# A nanobody against a quercetin dioxygenase-like cupin family protein from Actinomycetes

Target sequence: MAVVRATAEPVEMHGFRFTPLASPSRGTTTLAMWTVTAPPGASSPRHSMTEEEVLLVQRGRVVAHVGDASWELAAGDGVVVPPGEEFLLDNPFDEPADLLACTTAGMRARVGGAEITPPWAL

Starting nanobody, numbered sequentially along the chain: QVQLQESGGGLVQAGGSLRLSCAASGRTSSIKAIGWFRQAPGKEREFVATVFLNIPMEVYADFVKGRFTLSRDNAKNMVYLQMNSLKPEDTAVYYCGAQKENLWLNREEDFDYWGQGTQVTVSS

All structures and outcomes here are computational predictions, assessed at the binding interface and not measured.

## CDR loop contacts with the target's strands and loops

Round 1 applies I55F+N102Y to the starting design. The binder's Ile55, in CDR2, rests against target Val11 and Pro119. Its Asn102, in CDR3, touches target Met13 and hydrogen-bonds to the backbones of Glu12 and His14. Our calculations indicate that the pair strongly disfavors complex formation. No reliable pose emerges, perhaps because aromatic rings are too bulky for these sites.

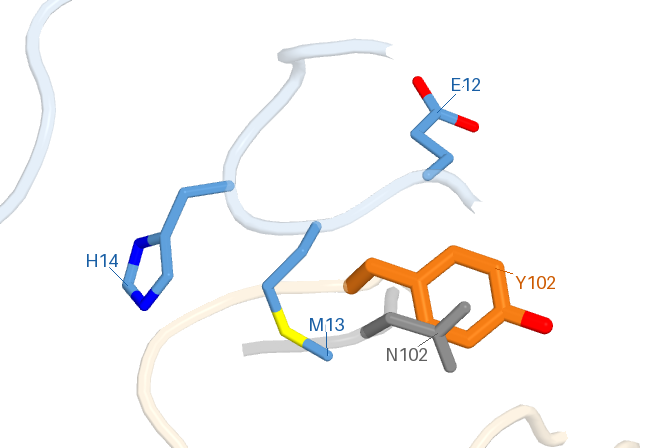
N102Y near target Glu12, Met13 and His14, overlaid on the earlier pose, with the old side chain gray, the new one orange and target residues blue. Dashes in these pictures mark polar contacts in a single prediction; the description keeps to bonds found in a majority of the models.

Round 2 makes P56D+L105V. Pro56 in CDR2 lies against target Pro119, while Leu105 in CDR3 contacts target Pro45 and Val111 and hydrogen-bonds to His14 through its backbone. With these changes, the binder's predicted hold loosens. Asp56 finds no lasting partner, and Val105 keeps the nonpolar contacts but loses the hydrogen bond. Either loss could be responsible.

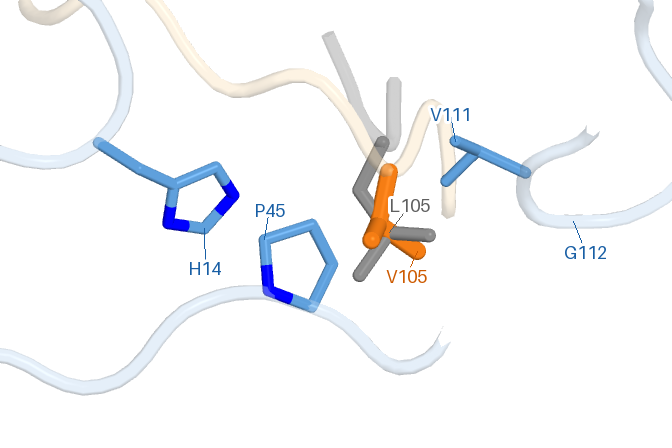
L105V with target His14, Pro45, Val111 and Gly112.

Round 3 combines K32H+P56G. Lys32 in CDR1 only grazes target Glu12, and Pro56 meets target Pro119. The pair likely makes a much looser binder than the running best, still the starting design. The complex cannot be placed with confidence. Glycine removes proline's nonpolar ring and frees the backbone, which may unsettle CDR2.

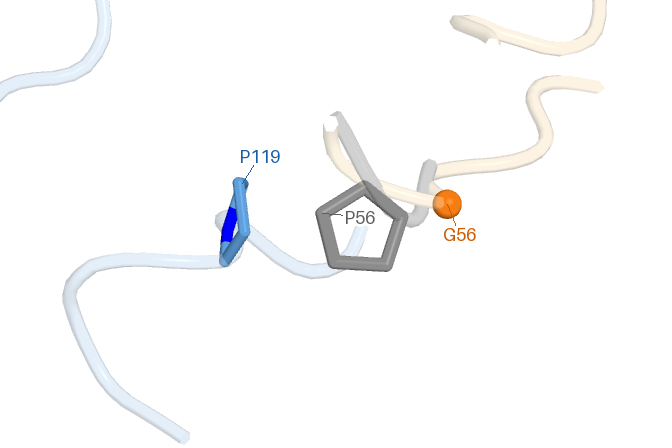
P56G beside target Pro119.

Round 4 introduces V59F+L105W. Val59 in CDR2 sits against target Ile116, and Leu105 against target Pro45 and Val111. These changes probably impair binding severely. No dependable pose is found, and the large rings may crowd sites that accommodate smaller aliphatic groups.

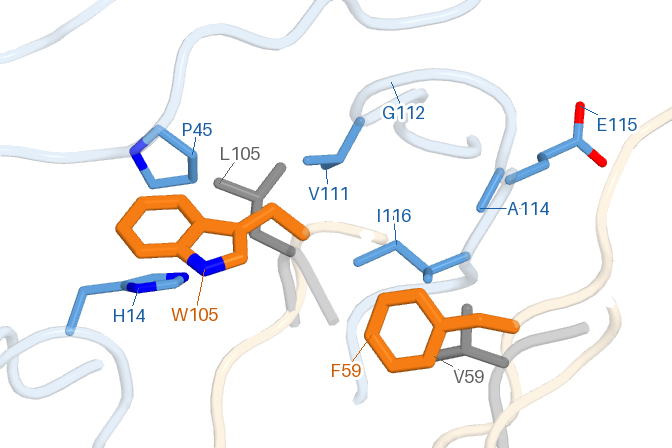
L105W and V59F with target His14, Pro45, Val111 and Ile116.

Round 5 tests F52Y+L105M. Phe52 in CDR2 leans on target Met13, and Leu105 has its two nonpolar contacts and its backbone bond to target His14. The binder bearing both is predicted to stick better than the running best, and takes its place. Tyr52 retains the Met13 contact. Met105 trades the hydrogen bond for packing against His14 while still reaching Pro45 and Val111. Its flexible, unbranched chain may fit this surface well, though the tyrosine could also contribute.

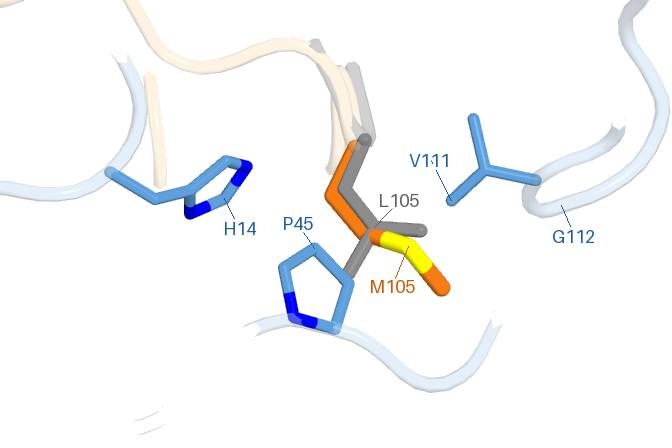
L105M with target His14, Pro45, Val111 and Gly112.

## CDR3 and its neighbors around target His14

Round 6 makes L103P+W104F in CDR3. Leu103 lies on target His14. Trp104 hydrogen-bonds to that histidine through its backbone and spreads over target Met13, His14, Pro45, His47, Ala109, Val111, Ile116 and Trp120. Our calculations indicate that these changes weigh heavily against the complex, and they yield no trustworthy pose. Proline may distort the backbone that runs alongside His14, but its effect cannot be separated from the phenylalanine's.

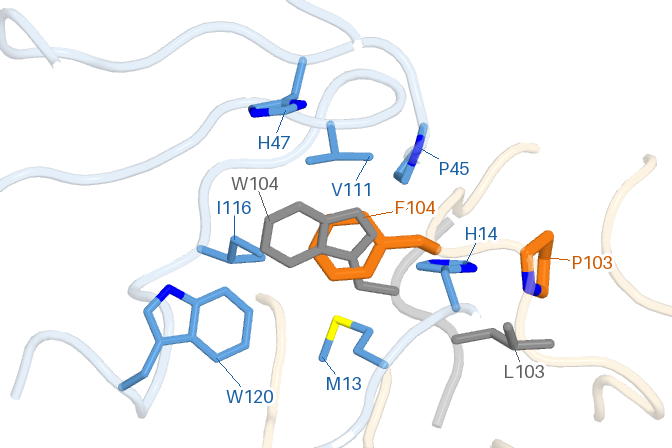
W104F and L103P with target residues including Met13, His14, Pro45 and Trp120.

Round 7 swaps isomers with I55L+L103I. In the running best, Ile55 contacts target Val11 and Leu103 contacts target His14. The modelled grip on the target loosens sharply. Leu55 reaches both Val11 and Pro119, but Ile103 merely brushes Met13 and His14. Branching nearer the backbone may hold residue 103 away from the histidine.

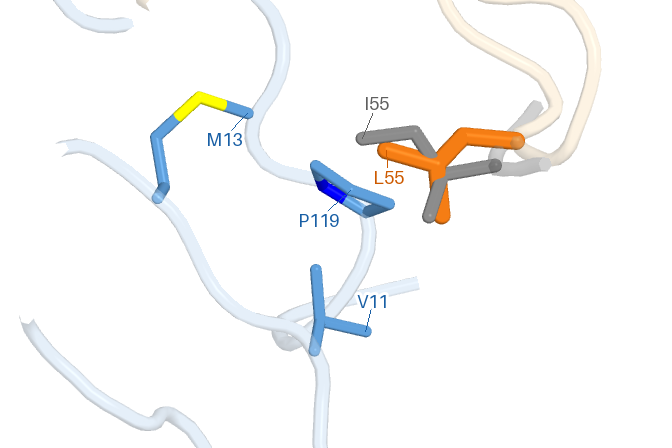
I55L with target Val11, Met13 and Pro119.

Round 8 pairs V59S+N102Q. Val59 touches target Ile116, and Asn102 bonds to the backbones of target Glu12 and His14. The result is likely a far looser binder than the running best. Ser59 only skims target Ala114, Glu115 and Ile116. Gln102 keeps the Glu12 bond and the Met13 contact but loses the His14 bond. The binder's Phe47 gains contact with target Ala114, and its Tyr60 a backbone bond with target Glu115, apparently too little to compensate.

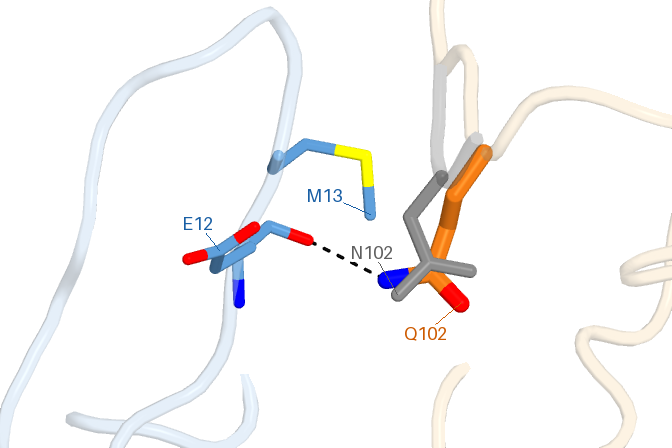
N102Q beside target Glu12 and Met13.

Round 9 applies N102L+L103M, replacing the asparagine bonded to target Glu12 and the leucine resting on target His14. This probably does serious harm to binding. The pose is too uncertain to read. Leucine is close to asparagine in size but has no amide to bond with Glu12, which may be part of the cost.

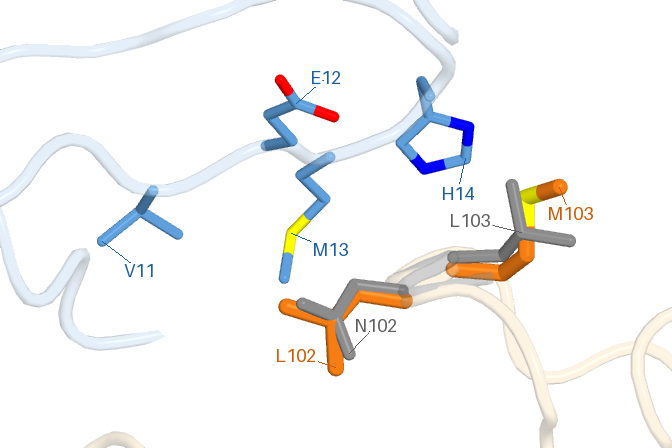
N102L and L103M with target Val11, Glu12, Met13 and His14.

Round 10 makes E101R+W104V in CDR3. Glu101 has no stable target contact, whereas Trp104 covers the broad patch from target Met13 to Trp120. The variant is computed to stick better than the running best and replaces it. Arg101 lightly touches target His14 and Gly15. Val104 keeps target Met13, His14 and Val111, along with the backbone bond to His14.

Nearby, the binder's Ile55 regains target Pro119, and its Met105 shifts from target Val111 to Gly112. Its Met57 leaves target Met13, and its Asp62 loses a backbone bond to target Gly113. The contacts do not readily explain the gain, but they suggest that the tryptophan's broad coverage is dispensable.

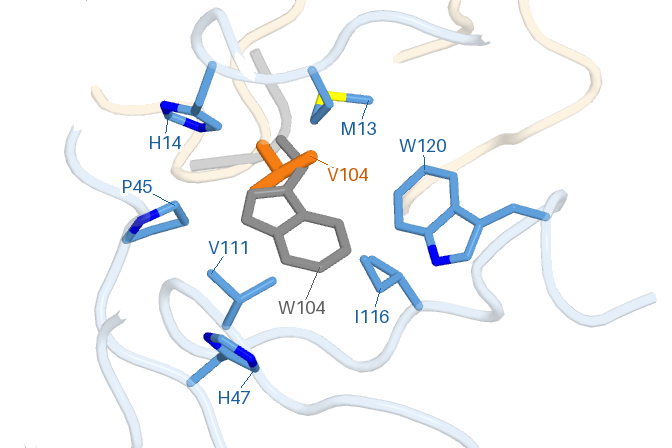
W104V with target residues including Met13, His14, Val111 and Trp120.

## CDR3 near target Pro45, and the CDR2 flank

Round 11 tries V104W+M105Y. Val104 touches target Met13, His14 and Val111, and Met105 touches target Pro45 and Gly112. Our calculations indicate that the pair disfavors complex formation. Trp104 recovers its broad patch, and Tyr105 meets target His14, Pro45 and Val111. The binder's Met57 and Asp62 also recover their lost contacts. More contact is evidently not enough, and adjacent rings may strain the loop.

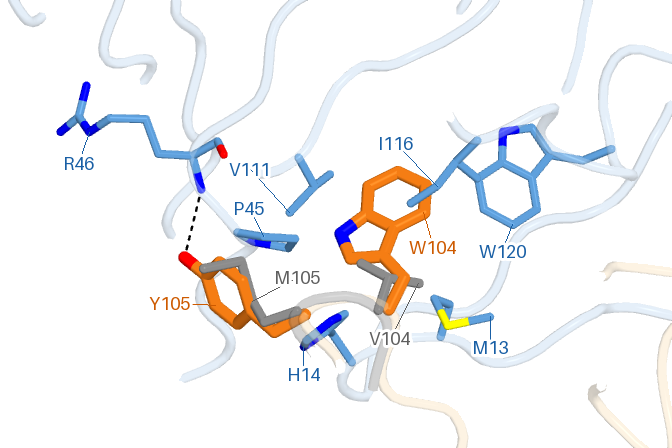
V104W and M105Y with target residues including His14, Pro45, Val111 and Trp120.

Round 12 combines V59I+L103Y, at the binder's contacts with target Ile116 and His14 respectively. The predicted hold slackens greatly. Ile59 still lies against Ile116, but Tyr103 leaves His14 and hardly reaches target Met13. The binder's Val104 also loses its bond to His14, so disruption around the histidine seems the likelier cause.

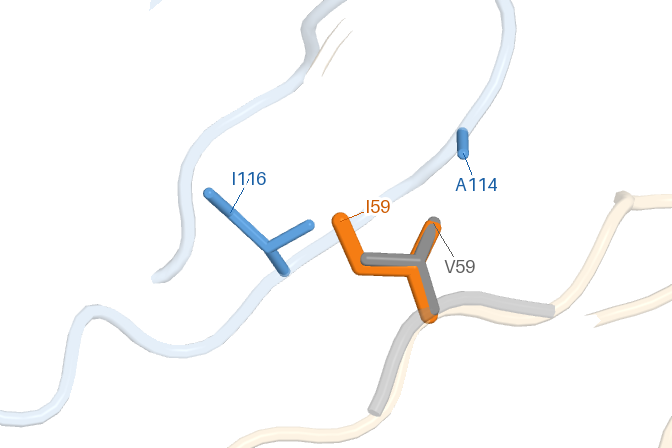
V59I beside target Ala114 and Ile116.

Round 13 introduces R101H+M105W. Arg101 grazes target His14 and Gly15, while Met105 rests on target Pro45 and Gly112. These changes likely give a much weaker binder than the running best. His101 makes no persistent contact, and Trp105 lies on His14 and Pro45. The binder's Val104 moves from target Val111 to Pro45 and loses its His14 bond, although its Asp62 gains packing and a backbone bond with target Gly113. The bulky indole may push its neighbor out of position.

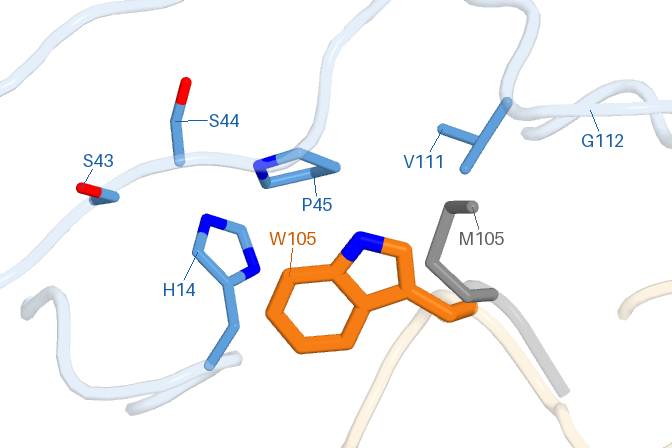
M105W with target residues including His14, Pro45, Val111 and Gly112.

Round 14 makes Y52K+I55N in CDR2. Tyr52 contacts target Met13, and Ile55 contacts target Val11 and Pro119. The pair probably weakens binding a great deal. The nanobody adopts a different pose, in which Lys52 forms a salt bridge with target Asp90, Asn55 hydrogen-bonds to target Ser43 and the Ser44 backbone, and both touch target Leu88. These polar side chains seem poorly suited to the original nonpolar patch.

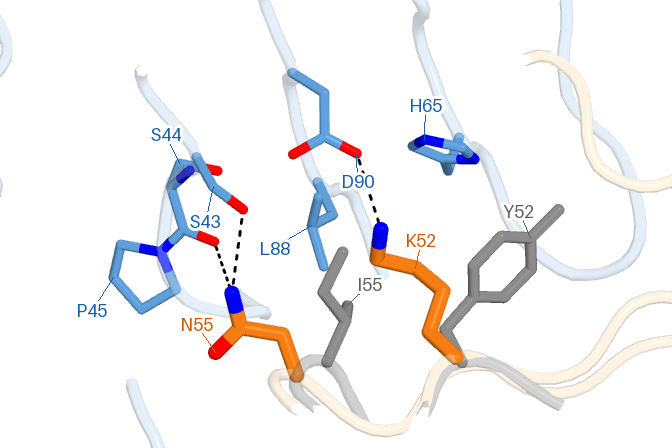
I55N and Y52K near target Ser43, Ser44, Leu88 and Asp90, with the old binder overlaid on the new pose.

Round 15 tests V59F+V104F. Val59 meets target Ile116, and Val104 meets target Met13, His14 and Val111. This binder is expected to stick far less well than the running best, and has no credible pose. Size alone is a doubtful explanation at 104, where tryptophan fits, so crowding at 59 or the particular shape of phenylalanine at 104 may matter.

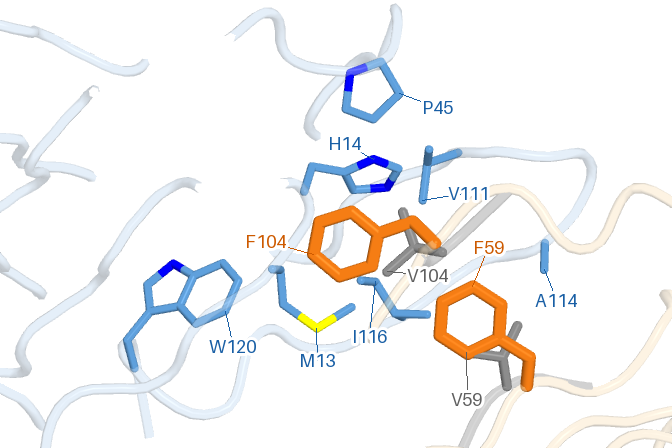
V104F and V59F with target residues including Met13, His14, Val111 and Ile116.

## CDR3 and the adjoining CDR1

Round 16 pairs N102M+M105S. Asn102 bonds to target Glu12 and His14, and Met105 touches target Pro45 and Gly112. Our calculations indicate that the changes strongly oppose complex formation, leaving the pose unresolved. Losing the amide at 102, the nonpolar reach at 105, or both could account for this.

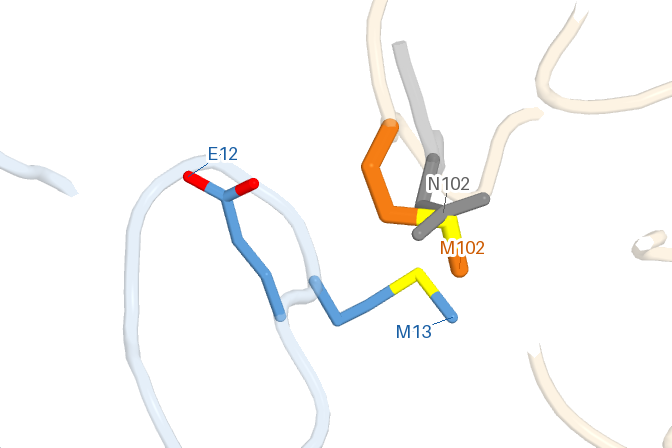
N102M near target Glu12 and Met13, overlaid on the earlier pose.

Round 17 applies A33S+F111Y. Neither the binder's Ala33 in CDR1 nor its Phe111 in CDR3 has a lasting target contact. With these changes, the predicted hold tightens, and the variant becomes the running best. Both new residues also stay off the target. However, the binder's Asn106 gains a hydrogen bond to the backbone of target Gly112, which Met105 no longer touches. The added hydroxyls may act indirectly by adjusting the shape of CDR3.

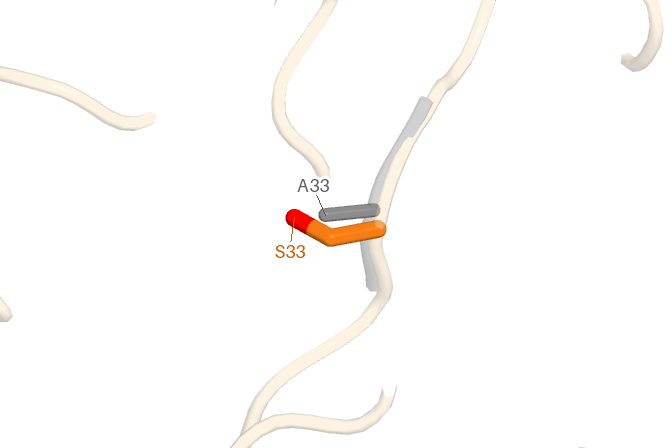
A33S, with no target residue close enough to be drawn.

Round 18 makes N102L+L103I. Asn102 bonds to target Glu12 and His14, and Leu103 rests on that histidine. The pair likely makes the binder far looser than the running best. Leu102 keeps the Met13 contact and the backbone bond to His14, and Ile103 still touches His14, but the Glu12 bond disappears. The binder's Met57 also displaces Tyr52 as a partner of target Met13. The missing amide is a plausible cause, though it is not tested alone.

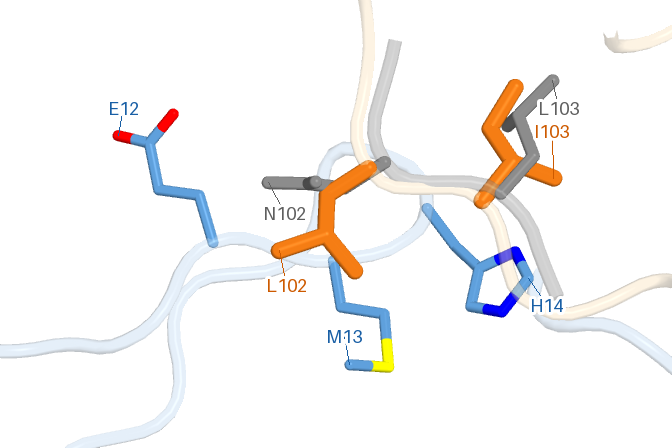
N102L and L103I with target Glu12, Met13 and His14.

## The assembled interface

The best design overall comes from round 17 and carries A33S+F52Y+E101R+W104V+L105M+F111Y. It is predicted to bind far better than the starting design, with a confidently modelled interface.

Final sequence: QVQLQESGGGLVQAGGSLRLSCAASGRTSSIKSIGWFRQAPGKEREFVATVYLNIPMEVYADFVKGRFTLSRDNAKNMVYLQMNSLKPEDTAVYYCGAQKRNLVMNREEDYDYWGQGTQVTVSS

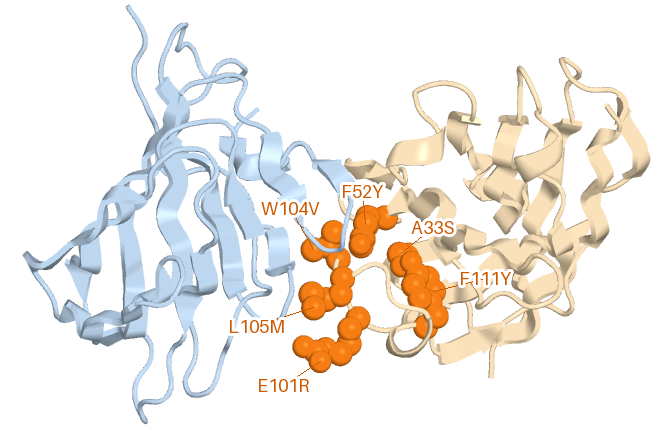
The whole final complex, with the target pale blue, the binder pale orange and side chains that differ from the start as orange spheres.

## What the target wants

The predictions favor a CDR3 that follows the target from Glu12 to His14. On the binder, that means a short amide at Asn102, Leu103 against the histidine, and a backbone bond from residue 104. Compact valine suffices at 104, touching target Met13, Val111 and Ile116. Flexible methionine suits 105, over target His14 and Pro45, while Asn106 bonds to the backbone of target Gly112.

In CDR2, they favor an aromatic residue at 52 against target Met13, with nonpolar Ile55, Pro56, Met57 and Val59 covering target Val11, Ile116 and Pro119. The framework's Asp62 supplies a salt bridge to target Arg110, although it is never varied.

The modelled results argue against replacing Asn102, Leu103 or Pro56, putting large rings at 59 or 105, and making 52 and 55 strongly polar. Every round changes a pair of residues, so these preferences for individual positions remain inferences.